Side-chain substitutions in an antibody Fv against a YCII-related protein

The antibody Fv covered a mostly helical surface of a YCII-related domain-containing protein from Pseudomonadota, spanning an early helix, a central strand, loop and helix, and the C-terminal tail. All structures and binding changes described here were computed, and none was checked by experiment.

Target sequence: MFIISITYKVDLSLVEQHLEAHRTYLDKYYSNGIFVISGATKPRTGGTIIARASRRVIIEAIVKEDPFYKAGIADYSIVEFVPSKARVGLETLLEG

Starting Fv: VH: EVQLLESGGGLVQPGGSLRLSCAASGFTFSSYNMMWVRQAPGKGLEWVSSISSYRGTTFYADTVKGRFTISRDNSKNTLYLQMNSLRAEDTAVYYCARNSFRFPFAIAYWGQGTLVTVSS VL: QSALTQPASVSGSPGQSITISCTGTSSDSEYISSISWYQQHPGKAPKLMIYDDDERPSGVSNRFSGSKSGNTASLTISGLQAEDEADYYCSSLSLNGEWVFGTGTKVTVL

Predicted complex (target, then binder):
Amino acid sequence: MFIISITYKVDLSLVEQHLEAHRTYLDKYYSNGIFVISGATKPRTGGTIIARASRRVIIEAIVKEDPFYKAGIADYSIVEFVPSKARVGLETLLEG
Amino acid sequence: EVQLLESGGGLVQPGGSLRLSCAASGFTFSSYNMMWVRQAPGKGLEWVSSISSYRGTTFYADTVKGRFTISRDNSKNTLYLQMNSLRAEDTAVYYCARNSFRFPFAIAYWGQGTLVTVSS
Amino acid sequence: QSALTQPASVSGSPGQSITISCTGTSSDSEYISSISWYQQHPGKAPKLMIYDDDERPSGVSNRFSGSKSGNTASLTISGLQAEDEADYYCSSLSLNGEWVFGTGTKVTVL
Repeated sequence: MFIISITYKVDLSLVEQHLEAHRTYLDKYYSNGIFVISGATKPRTGGTIIARASRRVIIEAIVKEDPFYKAGIADYSIVEFVPSKARVGLETLLEG
Repeated sequence: EVQLLESGGGLVQPGGSLRLSCAASGFTFSSYNMMWVRQAPGKGLEWVSSISSYRGTTFYADTVKGRFTISRDNSKNTLYLQMNSLRAEDTAVYYCARNSFRFPFAIAYWGQGTLVTVSS
Repeated sequence: QSALTQPASVSGSPGQSITISCTGTSSDSEYISSISWYQQHPGKAPKLMIYDDDERPSGVSNRFSGSKSGNTASLTISGLQAEDEADYYCSSLSLNGEWVFGTGTKVTVL
């Protein structure tokens, strides 16, 4: 699984101009089963997306589809991890 | 264990309708995208339709758009395929299928299939 | 639906290695996904053999290996055995949520 960290390079007013398109992008990748959970950071300097894919290169391609990436208004970092433990009720996250 | 059990196949005339069901067990059904894959006799595999666990978004192959409707009932752990305006080329074994959570780009679990025959 | 092209048939003798190709077109750049491979014996449901171009699920023999170079993926079966006689399909999921299957390859063990 992957942690995608988004860090804004511009004022929030400019981020807001792309937010509707960004939400549509998120809906696409939630619908095809790749995105698991996402949200704005606190403080709101960016966002975080948890994604499932088998390879990093797939996530790198998906990041380039983000309207924030296309507009050049954010930096992205990607961390891969292998889930090993989950609380009761979240065991689906451990399924290979 | 993950189990997918298709039902509702049979003989139907061209222009007729049929509804397939897939009973799911052994996993949290509401958390997974589900799909139908068909195989005409002596032919290859063809993806038919998928339904997302996210907002119930649906996807259709061009060959079935406007004629088939995929749906799910999460309270019954059941996937459906409503097939209308059936044609001879829809004759196939229909498989219920599911991906894995960690590797969503592969179809890890398949049902046994149910045969649909469209013939006059 | 985009096509993945496979040879119609491949044959080999017991103990040999065979390779099945799966080719997309270079114009399919909007389909950025990994290749998976399925084995199907007559009258049975398909079985996942390879995912992510080259990964094996638990319980799949290491005689099966996958690779991908450019727009061509390959499934290799080493130490060919009678039970490997089956139909084999490659598959991909588009980023638009659409699945495509290859044309299928019949493997015959001579």

Residues are numbered sequentially along each chain. Initially, heavy CDR-H2 lay against target Asp27, Tyr30 and Ser31, while CDR-H3 reached from target Ile34 and Arg52 to the tail. The light chain met target Lys28, Tyr29, Asn32, Ser54, Arg55 and Ile62. Each round tested one substitution against the best design so far.

In the first round, heavy Pro104Ile was computed to be favorable and was retained. The CDR-H3 proline had rested only on target Arg52, whereas isoleucine also reached target Gly33 and Ile34. The added nonpolar packing apparently outweighed the loss of hydrogen bonds from heavy Ser100 and Arg102 to the backbone of the target's tail.

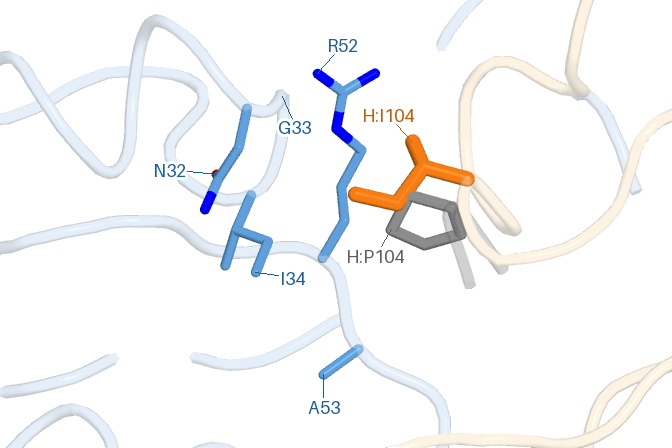
Heavy Pro104Ile near target Gly33, Ile34 and Arg52, with the old side chain gray, the new one orange and target residues blue. Each close-up shows one of several predicted models, with close polar atoms joined by dashes; a bond that most other predictions lack is treated as absent in the text.

Light Asp52Tyr left computed binding essentially unchanged and was set aside. In CDR-L2, aspartate had contacted target Ser54 and made a backbone hydrogen bond to target Arg55. Tyrosine lay against target Ala53 and Ser54 without that bond, suggesting an even trade.

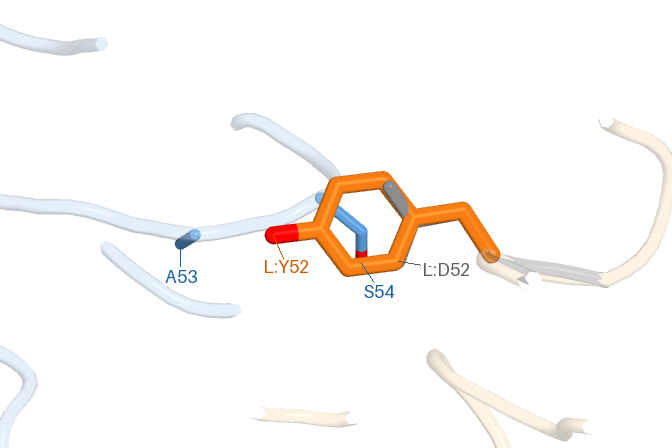
Light Asp52Tyr beside target Ala53 and Ser54.

Light Leu93Phe outperformed the best design so far in silico and was carried forward. Leucine at this CDR-L3 position had no persistent target contact, but phenylalanine packed against target Asn32. The longer, flat ring probably bridged a gap that leucine left open.

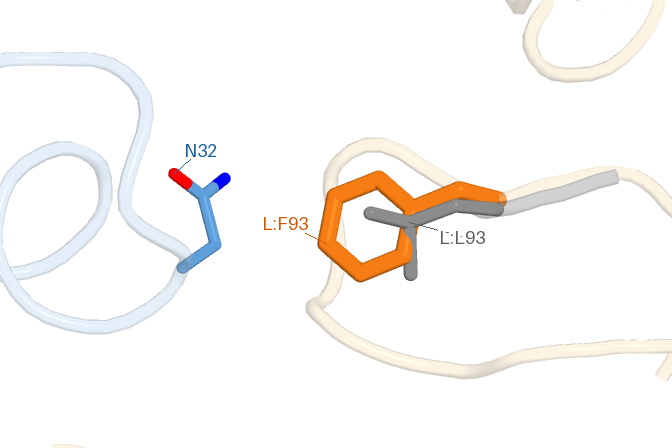
Light Leu93Phe beside target Asn32.

With heavy Tyr54Ser, computed binding fell sharply, and tyrosine stayed. This CDR-H2 residue had hydrogen-bonded to target Asp27 and covered target Asp27, Tyr30 and Ser31; serine merely grazed Tyr30. Hydrogen bonds from heavy Asn33 and Ser52 to target Ser31, and from light Asn96 to target Lys28, also disappeared, although those to the tail returned. The ring seemed to steady the Fv along this helix.

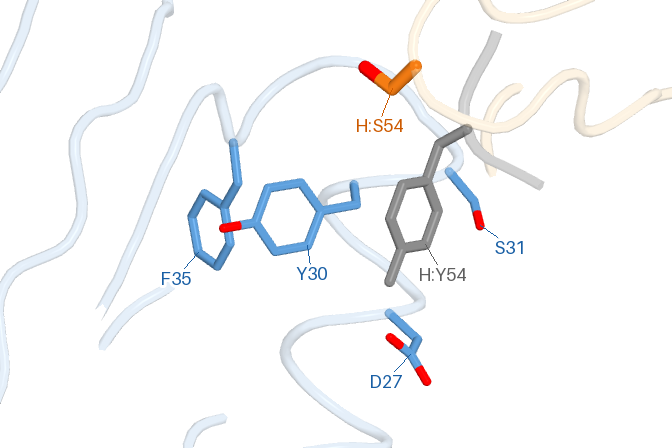
Heavy Tyr54Ser with target Asp27, Tyr30 and Ser31.

Light Ser33Leu was computed to be neutral and was not kept. The CDR-L1 serine had only brushed target Arg55 and Ile58. Leucine packed against Ile58, a chemically suitable nonpolar partner, but the contact evidently added little.

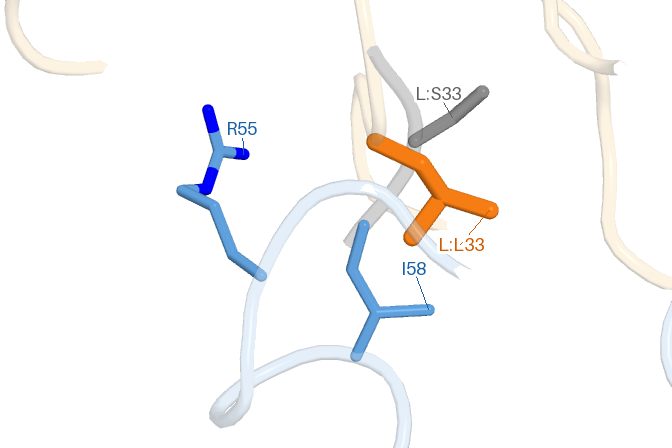
Light Ser33Leu near target Arg55 and Ile58.

Light Ser33Trp performed on a par with the best design so far in silico, so serine remained. Despite its size, tryptophan only skimmed target Arg55, much as serine had. The position appeared to be a tolerant edge of the interface.

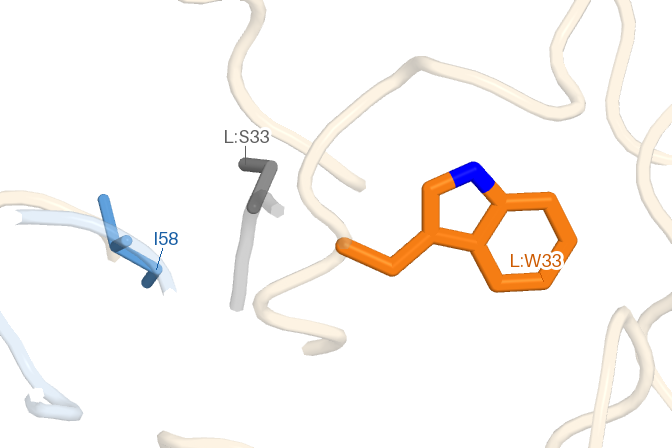
Light Ser33Trp near target Ile58.

Light Phe93Ser was computed to be strongly unfavorable and was rejected. Serine gave up the ring's contact with target Asn32, and heavy Phe105 lost its packing against target Ala53 and Ile58. Leucine had also lacked the Asn32 contact, so bulk here may additionally have supported CDR-H3 across the junction of the chains.

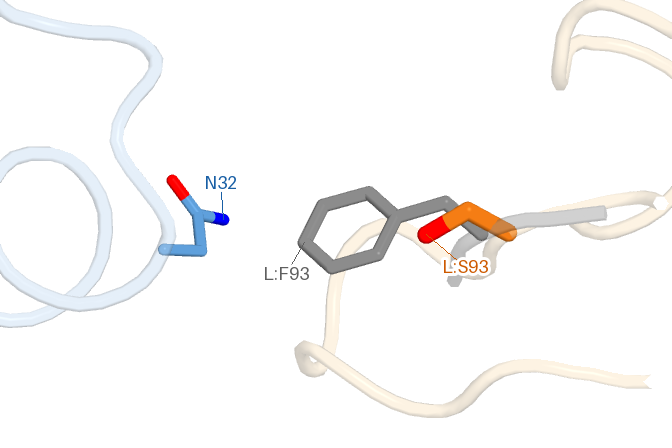
Light Phe93Ser beside target Asn32.

After light Tyr31Asp, computed binding held level, and the substitution was dropped. Neither residue at this CDR-L1 position made lasting contact with the target, which probably explained why exchanging a ring for a charge mattered so little.

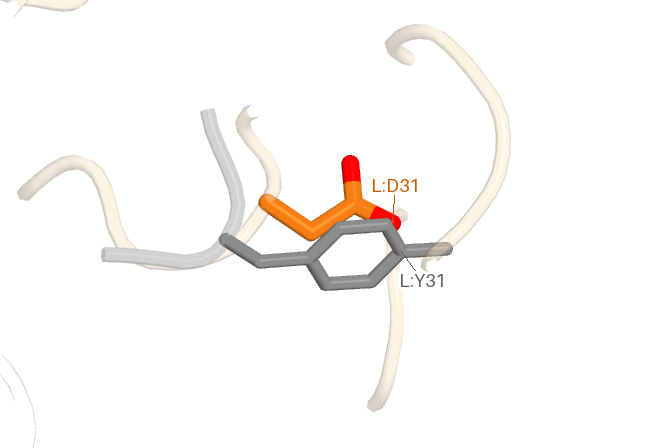
Light Tyr31Asp, with no target residue close enough to be drawn.

Heavy Arg102Leu raised computed binding substantially and joined heavy Ile104 and light Phe93 in the best design so far. The CDR-H3 arginine had by then been lying against target Met1 and Pro83. Leucine kept Met1, packed against target Leu94, Glu95 and Gly96, and formed a backbone-to-backbone hydrogen bond with Glu95. Heavy Ser100 also settled against Glu95, while heavy Ile104 lost target Gly33. A compact, nonpolar side chain likely let the loop and the tail fit closely together.

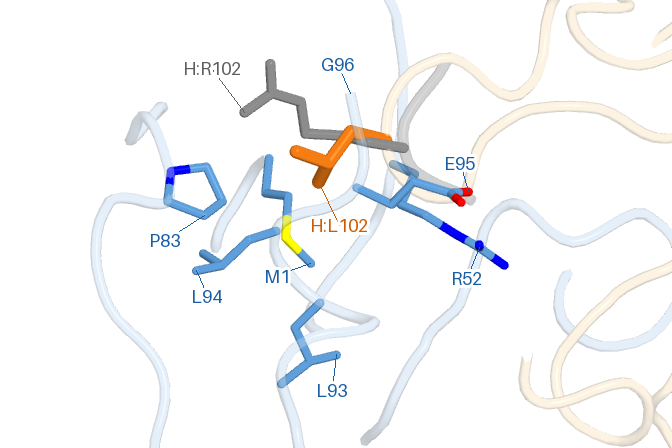
Heavy Arg102Leu among target Met1, Pro83, Leu94, Glu95 and Gly96.

Heavy Tyr109Asp underperformed badly in silico and was discarded. Tyrosine, at the base of CDR-H3, had scarcely reached target Glu95, and aspartate made no stable contact. Elsewhere, heavy Ser100 left target Glu95, heavy Asn33 lost its bond to target Ser31, and a salt bridge between light Asp54 and target Arg55 broke. Direct contacts did not explain the decline; a less supported loop or repulsion from Glu95 may have contributed.

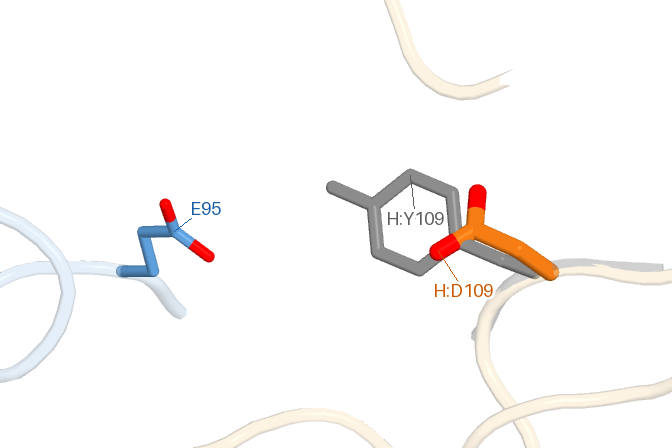
Heavy Tyr109Asp near target Glu95.

Computed binding dropped steeply with heavy Arg98Gly, so arginine was retained. Glycine removed this CDR-H3 residue's salt bridge to target Glu95, and heavy Tyr32, Ser100 and Leu102 lost packing against target Thr92, Glu95 and Met1, respectively. Light Ser33 gained a hydrogen bond to target Arg55, but light Lys68 brought a like charge near it. The salt bridge probably anchored the tail, although glycine may also have loosened the loop.

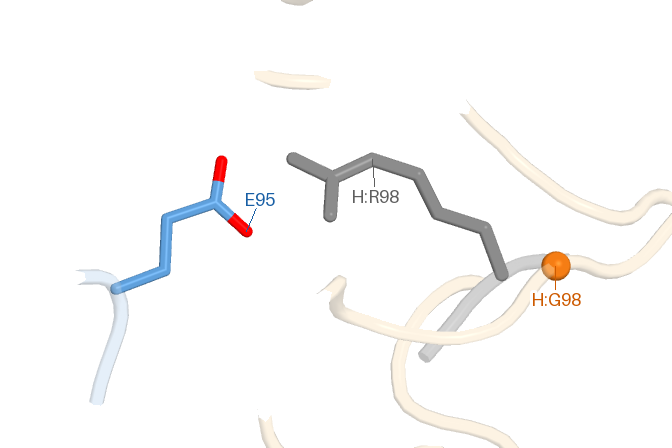
Heavy Arg98Gly near target Glu95.

Heavy Leu102Tyr was computed to be markedly unfavorable and was not adopted. Tyrosine kept leucine's packing partners, added target Pro83 and Leu93, and hydrogen-bonded to the Leu93 backbone. However, the backbone bond to target Glu95 vanished, as did the contact of heavy Ser100 with that residue. Like arginine, tyrosine may have been too long to allow the close backbone pairing seen with leucine.

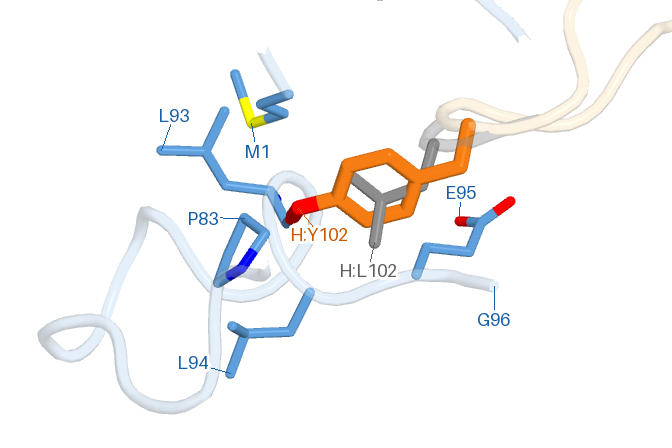
Heavy Leu102Tyr among target Met1, Pro83, Leu93, Leu94, Glu95 and Gly96.

Heavy Ser52Asn greatly underperformed the best design so far in silico, and serine stayed. Asparagine preserved this CDR-H2 position's hydrogen bond to the target Ser31 backbone but no longer packed against that residue. Heavy Asn33 lost its own bond there, and heavy Tyr54 lost packing with target Asp27 and Ser31. The larger amide presumably crowded a tight site.

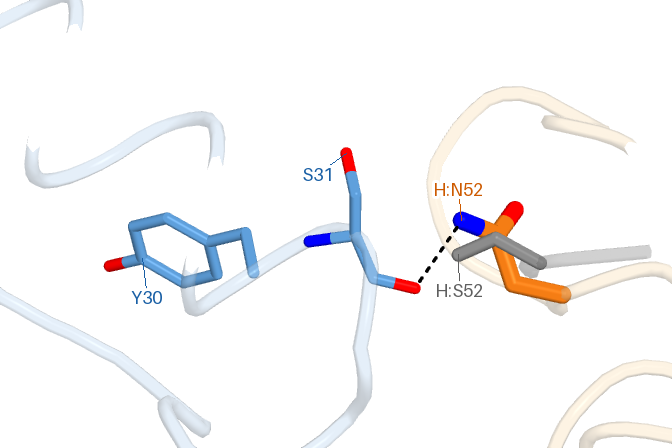
Heavy Ser52Asn beside target Tyr30 and Ser31.

Heavy Ser100Asn sent computed binding far down and was rejected. Serine had nestled against target Glu95, whereas asparagine only brushed target Gly96. Heavy Tyr32 lost its packing on Glu95, and heavy Phe101 and Leu102 lost their backbone hydrogen bonds to it, suggesting that even modest extra bulk displaced the tail.

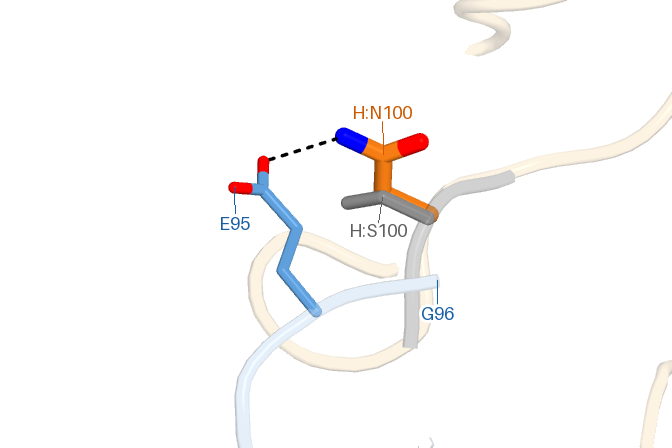
Heavy Ser100Asn beside target Glu95 and Gly96.

Heavy Ile104Lys was computed to be highly unfavorable, and isoleucine was kept. Lysine contacted target Ser54 in place of target Ile34 and Arg52. Heavy Phe101 lost its backbone bond to Arg52 and its packing on target Thr92, and heavy Ser100 left target Glu95. Light Ile32 gained a backbone bond to target Arg55, though light Lys68 approached that like charge. A cation probably suited neither the nonpolar Ile34 nor the positive Arg52.

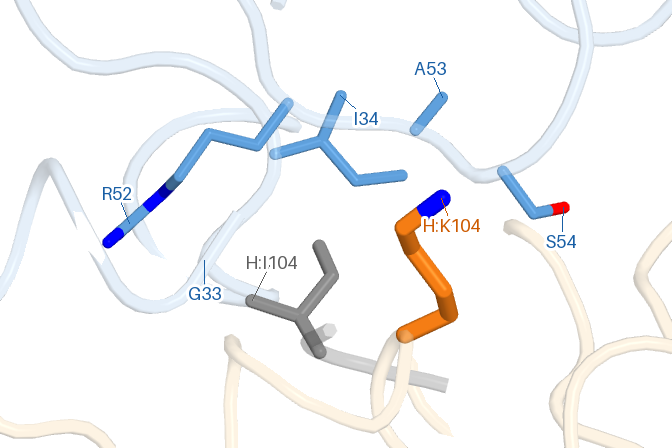
Heavy Ile104Lys with target Ile34, Arg52 and Ser54.

With heavy Phe101Tyr, computed binding declined heavily, and phenylalanine remained. Both CDR-H3 residues packed against target Arg52, Thr92 and Leu93 and made backbone hydrogen bonds to target Arg52 and Glu95. Tyrosine added packing on Glu95, while heavy Ser100 lost it. These small shifts did not account for the result; burying an unpaired hydroxyl was one possible cost.

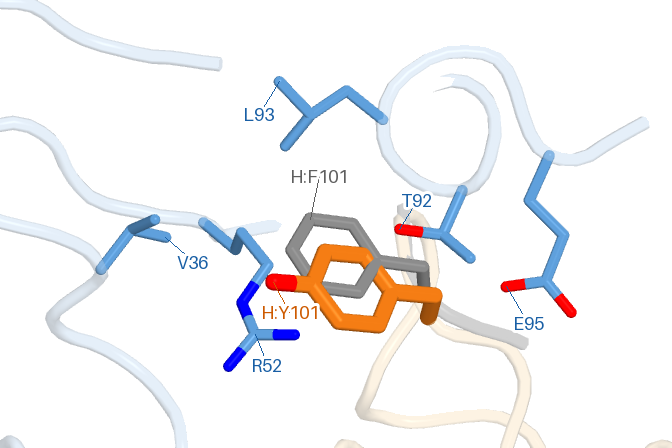
Heavy Phe101Tyr with target Val36, Arg52, Thr92, Leu93 and Glu95.

Heavy Ser100Tyr underperformed by a wide margin in silico and was discarded. Tyrosine kept serine's contact with target Glu95 and added target Gly96, while heavy Ile104 regained target Gly33. The contacts offered no explanation, but together with asparagine the result suggested a preference for a small residue.

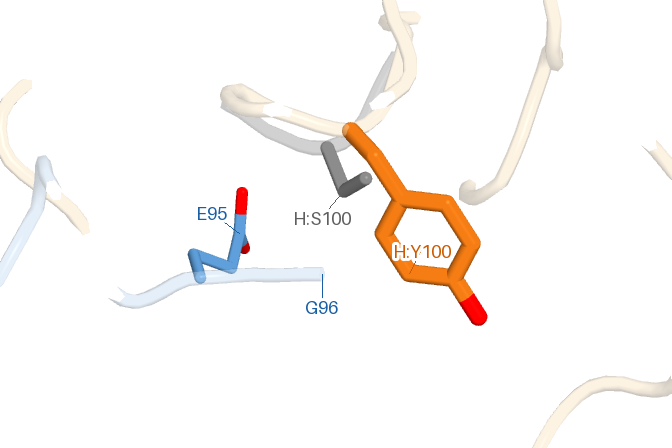
Heavy Ser100Tyr beside target Glu95 and Gly96.

The best design overall carried heavy Pro104Ile, heavy Arg102Leu and light Leu93Phe. It far outperformed the starting Fv in silico, and its interface was predicted with confidence.

Final Fv: VH: EVQLLESGGGLVQPGGSLRLSCAASGFTFSSYNMMWVRQAPGKGLEWVSSISSYRGTTFYADTVKGRFTISRDNSKNTLYLQMNSLRAEDTAVYYCARNSFLFIFAIAYWGQGTLVTVSS VL: QSALTQPASVSGSPGQSITISCTGTSSDSEYISSISWYQQHPGKAPKLMIYDDDERPSGVSNRFSGSKSGNTASLTISGLQAEDEADYYCSSFSLNGEWVFGTGTKVTVL

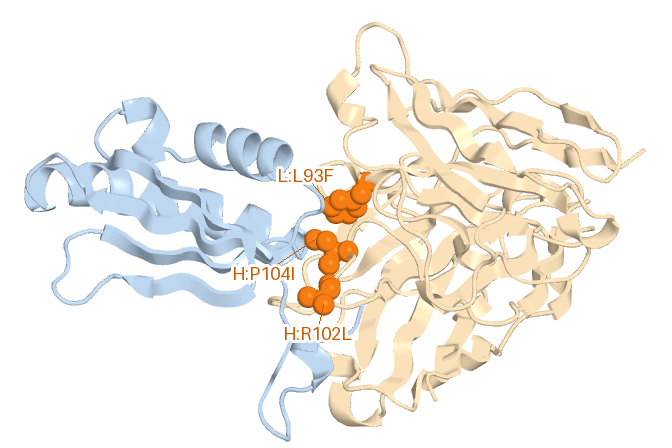
The final complex, with the target pale blue, the Fv pale orange and side chains that differ from the start as orange spheres.

At the target's tail, the predictions favored a positive residue at heavy 98 paired with target Glu95, a small serine at heavy 100, and a medium-sized nonpolar leucine at heavy 102. Around target Ile34, Arg52 and Leu93, they favored hydrophobic side chains: phenylalanine at heavy 101 and isoleucine at heavy 104. The early helix was best matched by tyrosine at heavy 54, a small serine at heavy 52 and an aromatic ring at light 93 against target Asn32. Light 31, 33 and 52 tolerated the substitutions tested without computed gain.

The predictions argued against enlarging heavy 52, 100 or 102, adding a hydroxyl at heavy 101, placing lysine at heavy 104 or aspartate at heavy 109, and stripping the large side chains from heavy 54, heavy 98 or light 93. Extra contacts alone did not ensure better computed binding; the predictions favored side chains that fitted while preserving the hydrogen bonds to target Ser31, Arg52 and Glu95.